The target is a hemerythrin-like domain-containing protein from Rhodocyclales.

Target sequence: MAPGTRIAHHFELIAQLEQDHRDLLRIYSGLRRASDAGRMQEAGEQLETFRHALQGHLLKENVKLYVYLEHTLAADATSHELMHGFRHEMDRIGKAVMVFLDRYRDLAGHPEWKDDFARELDGIGKVLVERMRNEESNLYPLYGPP

Starting minibinder sequence: SRLEKYKGQFAPENLKIADQLIYEVEEQVKKGNIDPDVILKEDKKRKKEMEGILSATRANKDMYELLIITYDILIDYLESLQ

Co-folded model of the target and the binder:
Amino acid sequence: MAPGTRIAHHFELIAQLEQDHRDLLRIYSGLRRASDAGRMQEAGEQLETFRHALQGHLLKENVKLYVYLEHTLAADATSHELMHGFRHEMDRIGKAVMVFLDRYRDLAGHPEWKDDFARELDGIGKVLVERMRNEESNLYPLYGPP
Amino acid sequence: SRLEKYKGQFAPENLKIADQLIYEVEEQVKKGNIDPDVILKEDKKRKKEMEGILSATRANKDMYELLIITYDILIDYLESLQ
């Protein structure tokens, strides 16, 4: 059995990343409910919770998932190229989400932003759901047992 | 913890995640499970890419700052093995 291939680590990481996706969608749904009800103080608090959860998810993806994949896919050019495509896509999406989160950082102090926020939140949600689905279908399976 | 000096700058749960990730990489290197030269090269490349993202946007710097700090700590460790 080659070094760098520990089966137990495979299943725990992917389960954690998929749980992060469920947690992010749960927070997003609560954020939408608060915004739709006009509870903008709560929406602002949920937005901060979302930001922290996303940061933790990105730490795990970048430091653990991609580090493992760089090591294990070095000799598989097709899968390695696919992995790098996902990294570039995630970097672009991460920048868009950062701009959105920064724009609405003081949402609680600006209830007049409600309609603009709701519209932009819908767009962000669609992008995130599509990306999470694509990651679970096409990226995470690359993190296979040795 | 090499992240102790960053308390108050980042969410405690994310500092905990970063600490755990650093520990896990160090353990995998110690066990011979990953090649430190491969990981060092990749970490340097990604750190530079994330710094480029930060310099090009003002938005939400703390989302990438902790990641960059984590890469710094890992790079220091991996370089110490050479």
């Amino acid at each position: 059995m080659a070094p760098g291939t520990r089966i137990a680590h495979h299943f725990e990481l992917i389960a954690q990343l998929e749980q992060d996706h469920r947690d992010l969608l749960r927070i997003y749904s609560g954020l939408r409910r608060a915004s739709d009800a006009g509870r903008m103080q709560e929406a602002g608090e949920q937005l901060e919770t979302f930001r922290h959860a996303l940061q933790g998810h990105l730490l795990k993806e970048n430091v653990k998932l991609y580090v493992y994949l760089e090591h294990t896919l070095a000799a598989d050019a097709t899968s390695h190229e696919l992995m790098h495509g996902f990294r570039h896509e995630m970097d672009r999406i991460g920048k868009a989400v950062m701009v959105f989160l920064d724009r609405y950082r003081d949402l609680a102090g600006h209830p007049e932003w409600k309609d603009d926020f709701a519209r932009e939140l819908d767009g962000i949600g669609k992008v995130l759901v599509e990306r999470m689905r694509n990651e679970e279908s096409n990226l995470y399976p690359l993190y296979g047992p040795p | 913890s090499r992240l102790e000096k960053y308390k108050g700058q980042f969410a405690p749960e994310n500092l905990k995640i970063a600490d755990q990730l650093i520990y896990e990489v160090e353990e995998q290197v110690k066990k011979g499970n990953i090649d430190p030269d491969v990981i060092l090269k990749e970490d340097k490349k990604r750190k530079k890419e994330m710094e480029g993202i930060l310099s090009a946007t003002r938005a939400n710097k703390d989302m990438y700052e902790l990641l960059i700090i984590t890469y710094d700590i890992l790079i220091d460790y991996l370089e110490s093995l050479q």

All structures and binding outcomes here are computational estimates, and none has been measured.

Step 1 edits the binder's Thr70 to Phe, and predicted binding is much weaker than for the starting design, our reference until a variant beats it. Thr70, in helix 3, rests against target Val63. Phe keeps that contact, but binder Leu66 leaves target Leu59, and binder Asn14 and Asp62 lose hydrogen bonds. The ring may be too bulky here, displacing the surrounding interface.

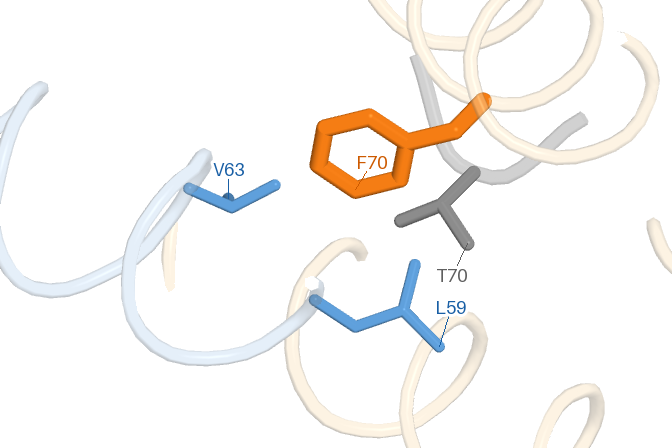
Thr70 to Phe, with the old side chain in gray, the new one in orange, and target Leu59 and Val63 in blue. Only one of the repeated predictions is pictured each time, with dashes for its possible hydrogen bonds; the text goes by what most predictions agree on, which may be fewer bonds.

In step 2, Asp43 to Met with Tyr71 to Ala has essentially no effect on predicted binding. Position 43, in helix 2, only grazes target Val67 with either side chain. In helix 3, Ala gives up Tyr71's faint contact with target Asn62 and Val63. Neither original side chain seems to contribute much, and the reference stays.

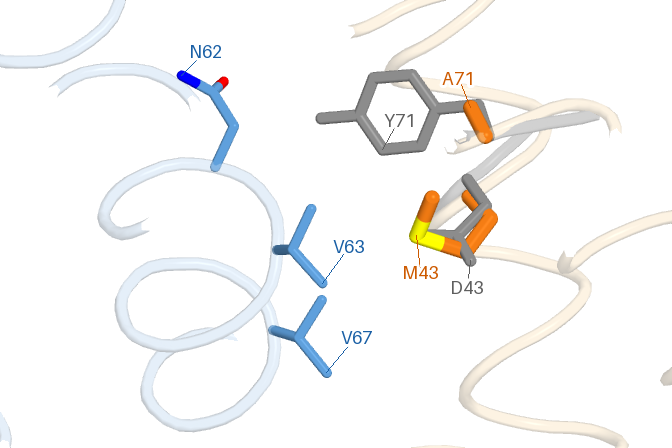
Tyr71 to Ala and Asp43 to Met, near target Asn62, Val63 and Val67.

Step 3 pairs Asn14 to Gly with Ile17 to Glu: a large predicted regression from the reference. Both sit in helix 1. Asn14 hydrogen-bonds to target Gln55 and the backbone of target His52 and Gly56, and Gly loses these bonds. Ile17 lies against target Gly56, Leu59 and Lys60, while Glu keeps the Leu59 contact and forms a salt bridge with Lys60. Lost hydrogen bonds, poorer hydrophobic packing and glycine's tendency to loosen helices could all contribute.

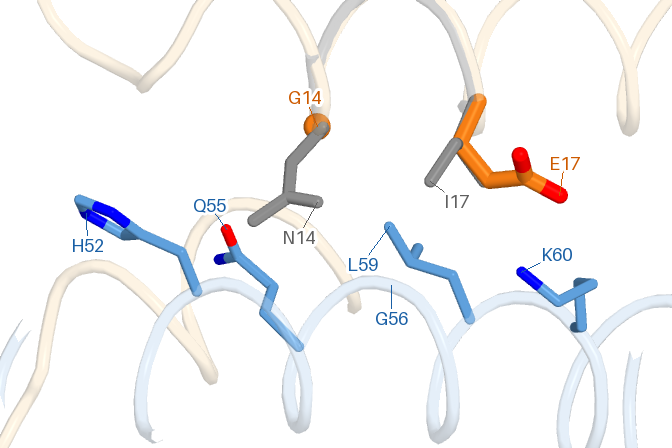
Ile17 to Glu and Asn14 to Gly, with target His52, Gln55, Gly56, Leu59 and Lys60.

With Glu13 to Lys and Arg46 to Lys in step 4, the binder is expected to bind about as before. Glu13, in helix 1, only brushes target His52, and Lys finds no lasting partner. Arg46, in helix 2, hydrogen-bonds to target Asn62, forms a salt bridge with target Asp91, and lies against target Arg87 despite their shared charge. Lys keeps only the Arg87 contact, so arginine's particular polar bonds appear dispensable when a long, positive side chain remains.

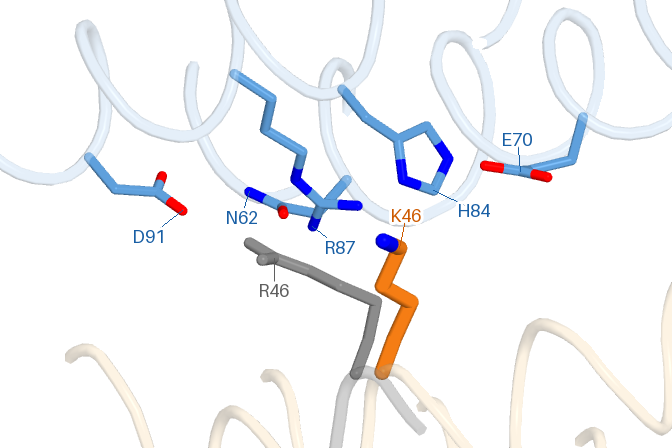
Arg46 to Lys, among target Asn62, Glu70, His84, Arg87 and Asp91.

Step 5 concerns Asn33 to Tyr together with Thr70 to Phe, and computed binding worsens sharply. In the reference, the binder's loop residue Asn33 hydrogen-bonds to target Arg6. The variant cannot be placed reliably on the target, so its contacts are unknown. Phe70 is damaging alone and could account for this, which leaves us unable to judge Tyr33.

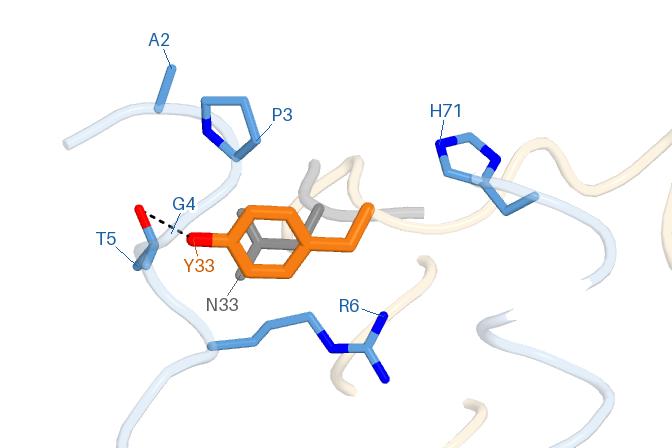
Asn33 to Tyr, near target Ala2 through Arg6 and His71.

After Tyr64 to Met in step 6, the binder is predicted to bind much as before. Both side chains reach from helix 3 to target Met98, suggesting that a flexible hydrophobic group serves as well as an aromatic ring.

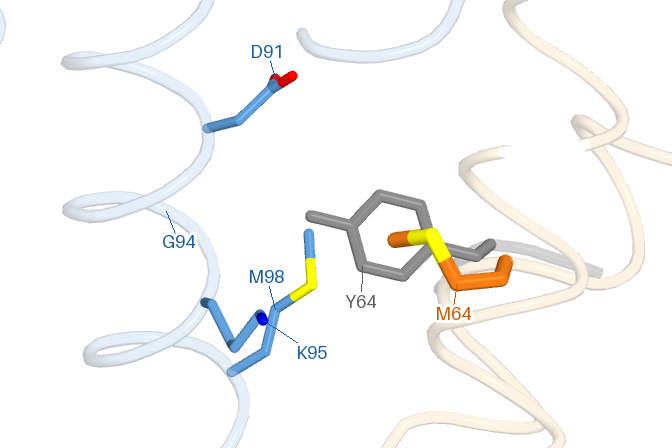
Tyr64 to Met, beside target Asp91, Gly94, Lys95 and Met98.

Predicted binding after Arg46 to Asp, in step 7, is far weaker. No dependable model of the complex emerges, so we reason from the old contacts. Asp is probably too short to reach arginine's partners, and it brings negative charge toward target Asp91. Given that Lys is tolerated, length, positive charge or both seem to matter.

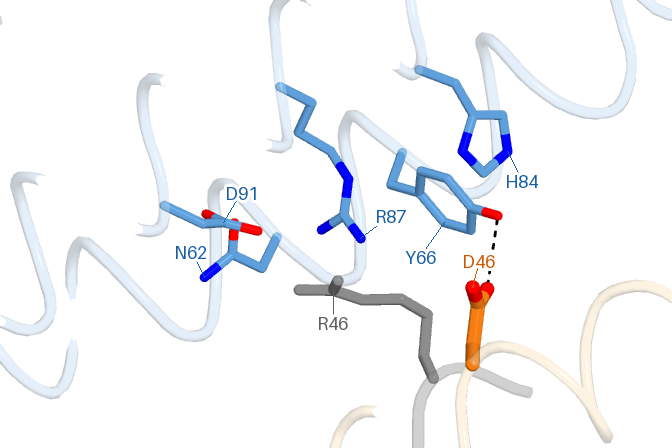
Arg46 to Asp, with target Asn62, Tyr66, His84, Arg87 and Asp91.

In step 8, Glu13 to Asn with Arg46 to Leu greatly weakens predicted binding. Again the binder's placement is uncertain. Because position 13 hardly meets the target, Leu46 is the likelier cause, though it is not tested alone. If so, avoiding negative charge is not enough there, since only the long, positive Arg and Lys are tolerated.

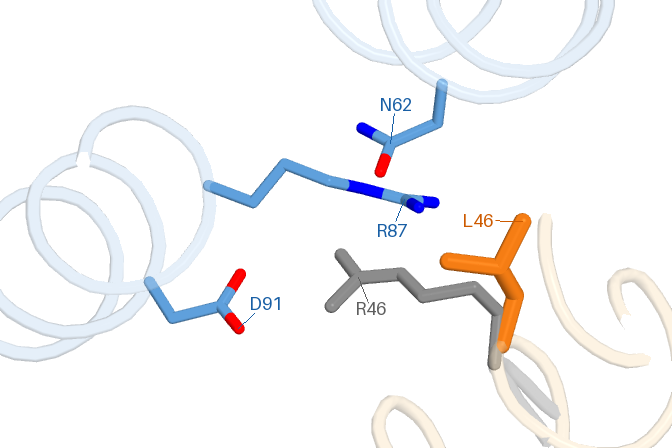
Arg46 to Leu, with the variant overlaid on the earlier design's pose, near target Asn62, Arg87 and Asp91.

Step 9 is Ile34 to Leu: a predicted improvement on the reference. In the loop after helix 1, Ile34 touches target His71. Leu keeps that contact and also reaches target Ile7. The two side chains are the same size, so moving the branch point outward probably gives a better fit. This variant becomes the reference.

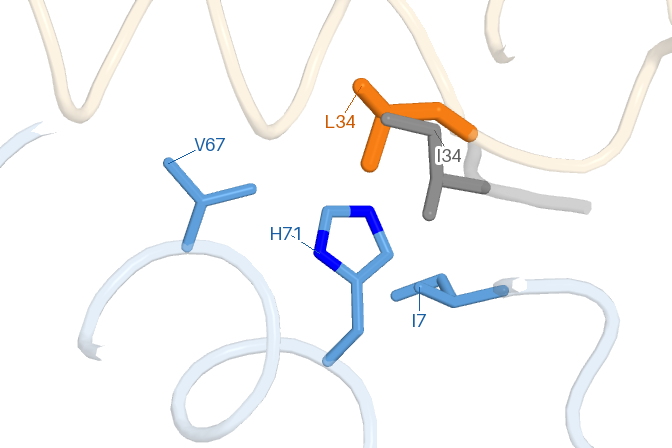
Ile34 to Leu, beside target Ile7, Val67 and His71.

With Asn14 to Gln and Asn33 to Lys in step 10, the binder is expected to bind less readily. Gln14 still hydrogen-bonds to the target's backbone, but only packs against target Gln55, where Asn makes a hydrogen bond. Lys33 loses a backbone hydrogen bond with target Ile7 and merely skims target Thr5 and His71. Either change could be responsible, and the pair is dropped.

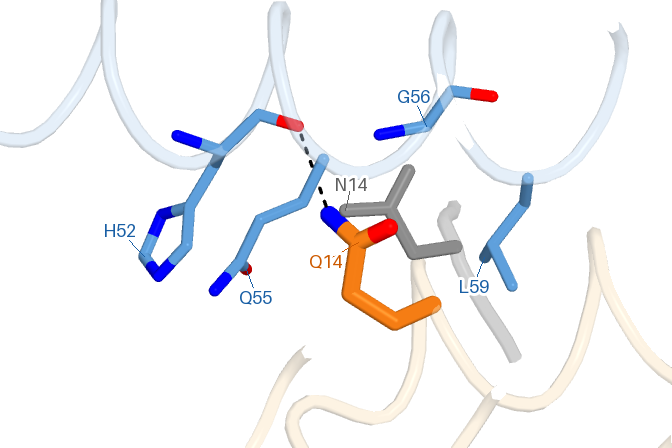
Asn14 to Gln, with target His52, Gln55, Gly56 and Leu59.

Step 11 concerns Asn60 to Phe, and computed binding holds. In the loop before helix 3, Asn60 touches target Met98 and hydrogen-bonds to target Asp102 and Arg105. Phe instead lies against target Lys95 and Met98, while binder Arg58 gains a salt bridge with target Asp102. The gains may offset the losses, and the reference is unchanged.

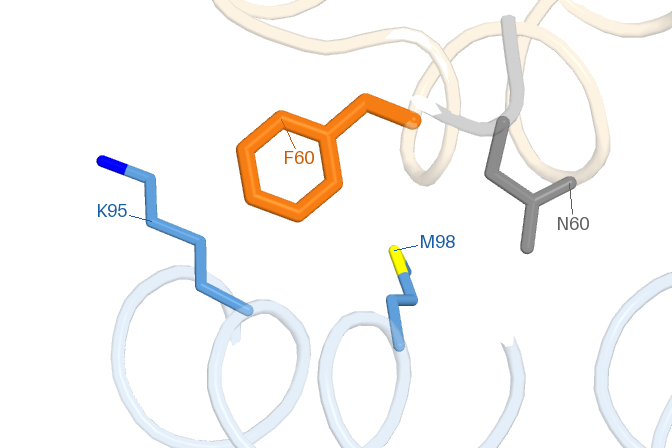
Asn60 to Phe, with the old binder overlaid on the new pose, near target Lys95 and Met98.

After Gln28 to Asp and Asn33 to Lys in step 12, the binder is predicted to bind tighter. Gln28, in helix 1, scarcely reaches target Ala8, whereas Asp hydrogen-bonds to target His10 and Tyr68, both suitable donors for a carboxylate. Lys33 trades the backbone bond with target Ile7 for contact with target Pro146. Lys33 also appears in the unfavorable pair of step 10, which hints that Asp28 supplies the gain, but no variant isolates it. Both edits join the reference.

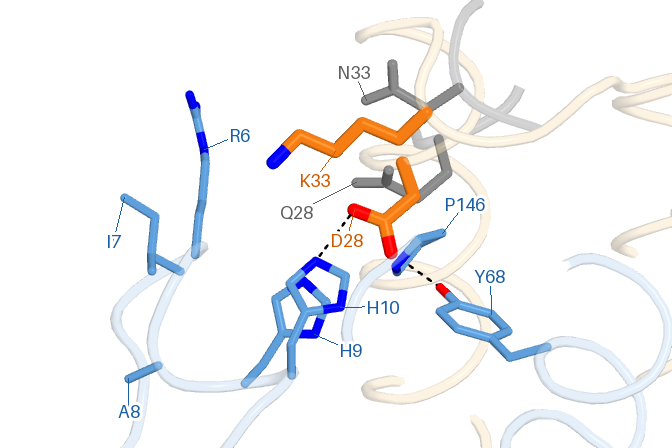
Asn33 to Lys and Gln28 to Asp, with target Arg6 through His10, Tyr68 and Pro146.

Predicted binding after Asp43 to Glu, in step 13, is about the same. The longer side chain turns a glancing contact with target Val67 into closer packing, without evident benefit. As with Met earlier, the position seems permissive, and Asp stays.

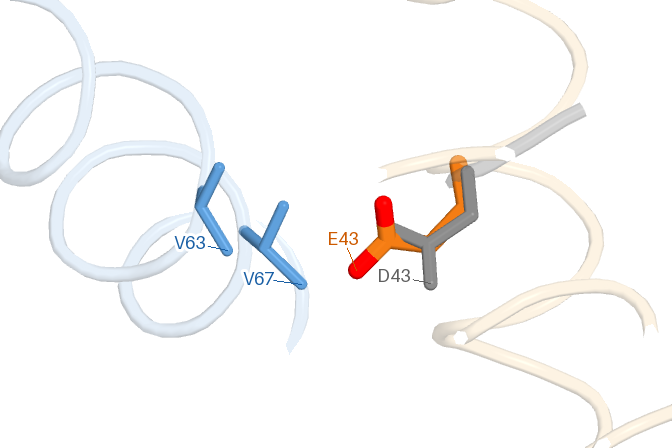
Asp43 to Glu, beside target Val63 and Val67.

In step 14, Glu24 to Lys with Glu49 to Ile severely weakens predicted binding. Glu24, in helix 1, touches target His9 and forms a salt bridge with target Lys64. Glu49, in helix 2, sits near the similarly charged target Asp91. The variant has no trustworthy bound structure. Turning the salt bridge into a repulsion is a plausible cause, though Ile49 cannot be cleared.

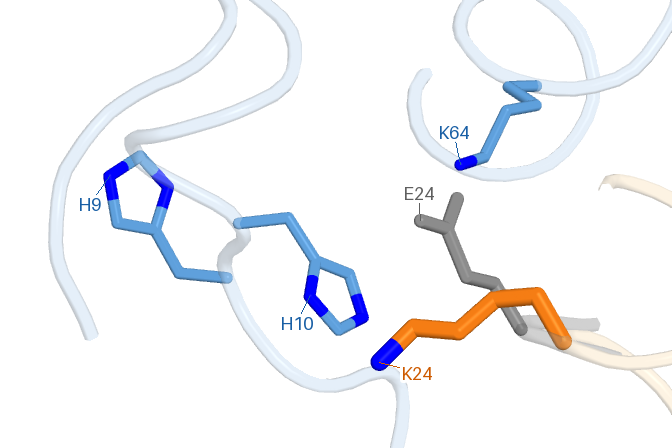
Glu24 to Lys, near target His9, His10 and Lys64.

Step 15 is Asp62 to Glu: no appreciable predicted change from the reference. Asp62, in helix 3, forms a salt bridge with target Arg51 and a hydrogen bond with target Gln55. Glu keeps the bridge and exchanges the hydrogen bond for a bridge to target Arg105. Either acid seems to suit this positive patch, and Asp is retained.

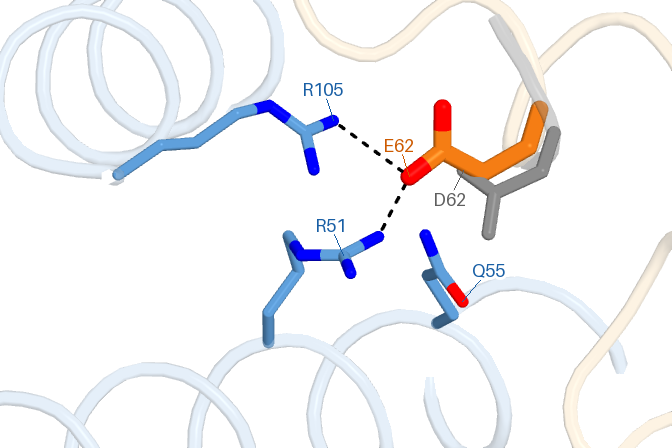
Asp62 to Glu, with target Arg51, Gln55 and Arg105.

With Asn60 to Gly and Met63 to Tyr in step 16, the binder is expected to bind more readily. Met63, in helix 3, meets target Gln55 and Leu58. Tyr keeps these contacts, extends to target Leu59 and Met98, and hydrogen-bonds to target Asn62. A ring tipped with a hydroxyl plausibly suits this hydrophobic patch and its polar edge. Gly60 gives up hydrogen bonds to target Arg51 and the backbone of target Met98, but may let the loop settle, as binder Ala59 and Tyr64 now reach that methionine. The edits cannot be credited separately, and both are kept.

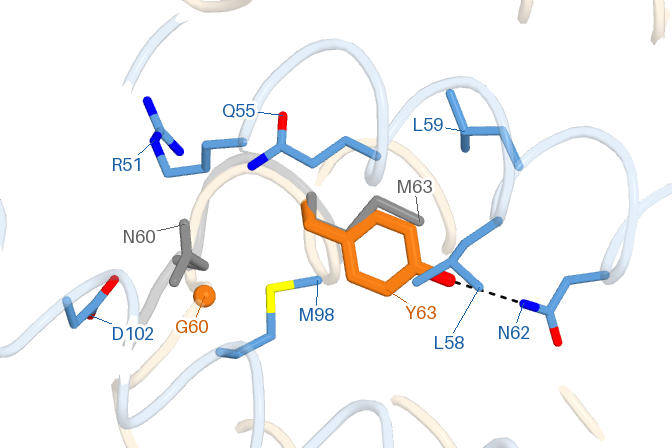
Met63 to Tyr and Asn60 to Gly, among target Arg51, Gln55, Leu58, Leu59, Asn62, Met98 and Asp102.

The best design overall carries Gln28 to Asp, Asn33 to Lys, Ile34 to Leu, Asn60 to Gly and Met63 to Tyr. Its predicted binding is far better than that of the start, and its interface is modelled with confidence.

Final sequence: SRLEKYKGQFAPENLKIADQLIYEVEEDVKKGKLDPDVILKEDKKRKKEMEGILSATRAGKDYYELLIITYDILIDYLESLQ

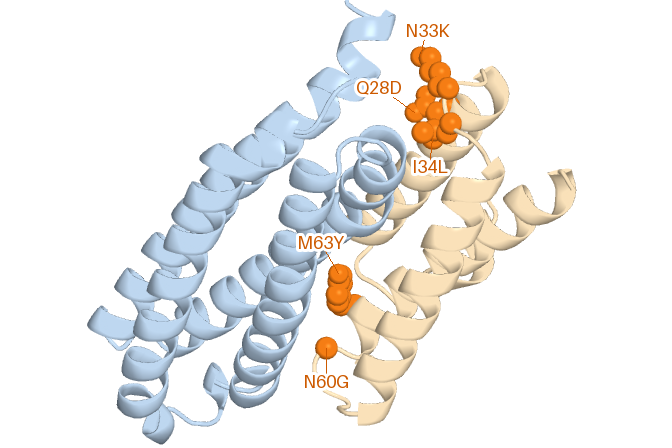
The final complex, with the target in pale blue, the binder in pale orange, and side chains that differ from the start as orange spheres.

The predictions favor a binder that covers the target's Leu59, Val63 and Met98 with hydrophobic side chains and sets matched polar groups around them. Binder Ile17, Leu21, Leu66 and Leu67 supply much of this cover, although the leucines are never varied. Tyr63, favored together with Gly60, adds both packing and a hydrogen bond. Near target Tyr68 and His71, the binder does best with Leu34 and the pairing of Asp28 with Lys33.

The predictions also favor a long, positive side chain at binder position 46 and a small one such as Thr at 70. On the less direct evidence of paired edits, they favor keeping Asn14, Ile17 and an acid at 24 facing target Lys64. Binder positions 43, 62, 64 and 71 tolerate the substitutions tried. The changes to avoid are a bulky ring at 70, an acid or probably a hydrophobic residue at 46, and combinations that disturb Asn14's hydrogen bonds or reverse the charge at 24.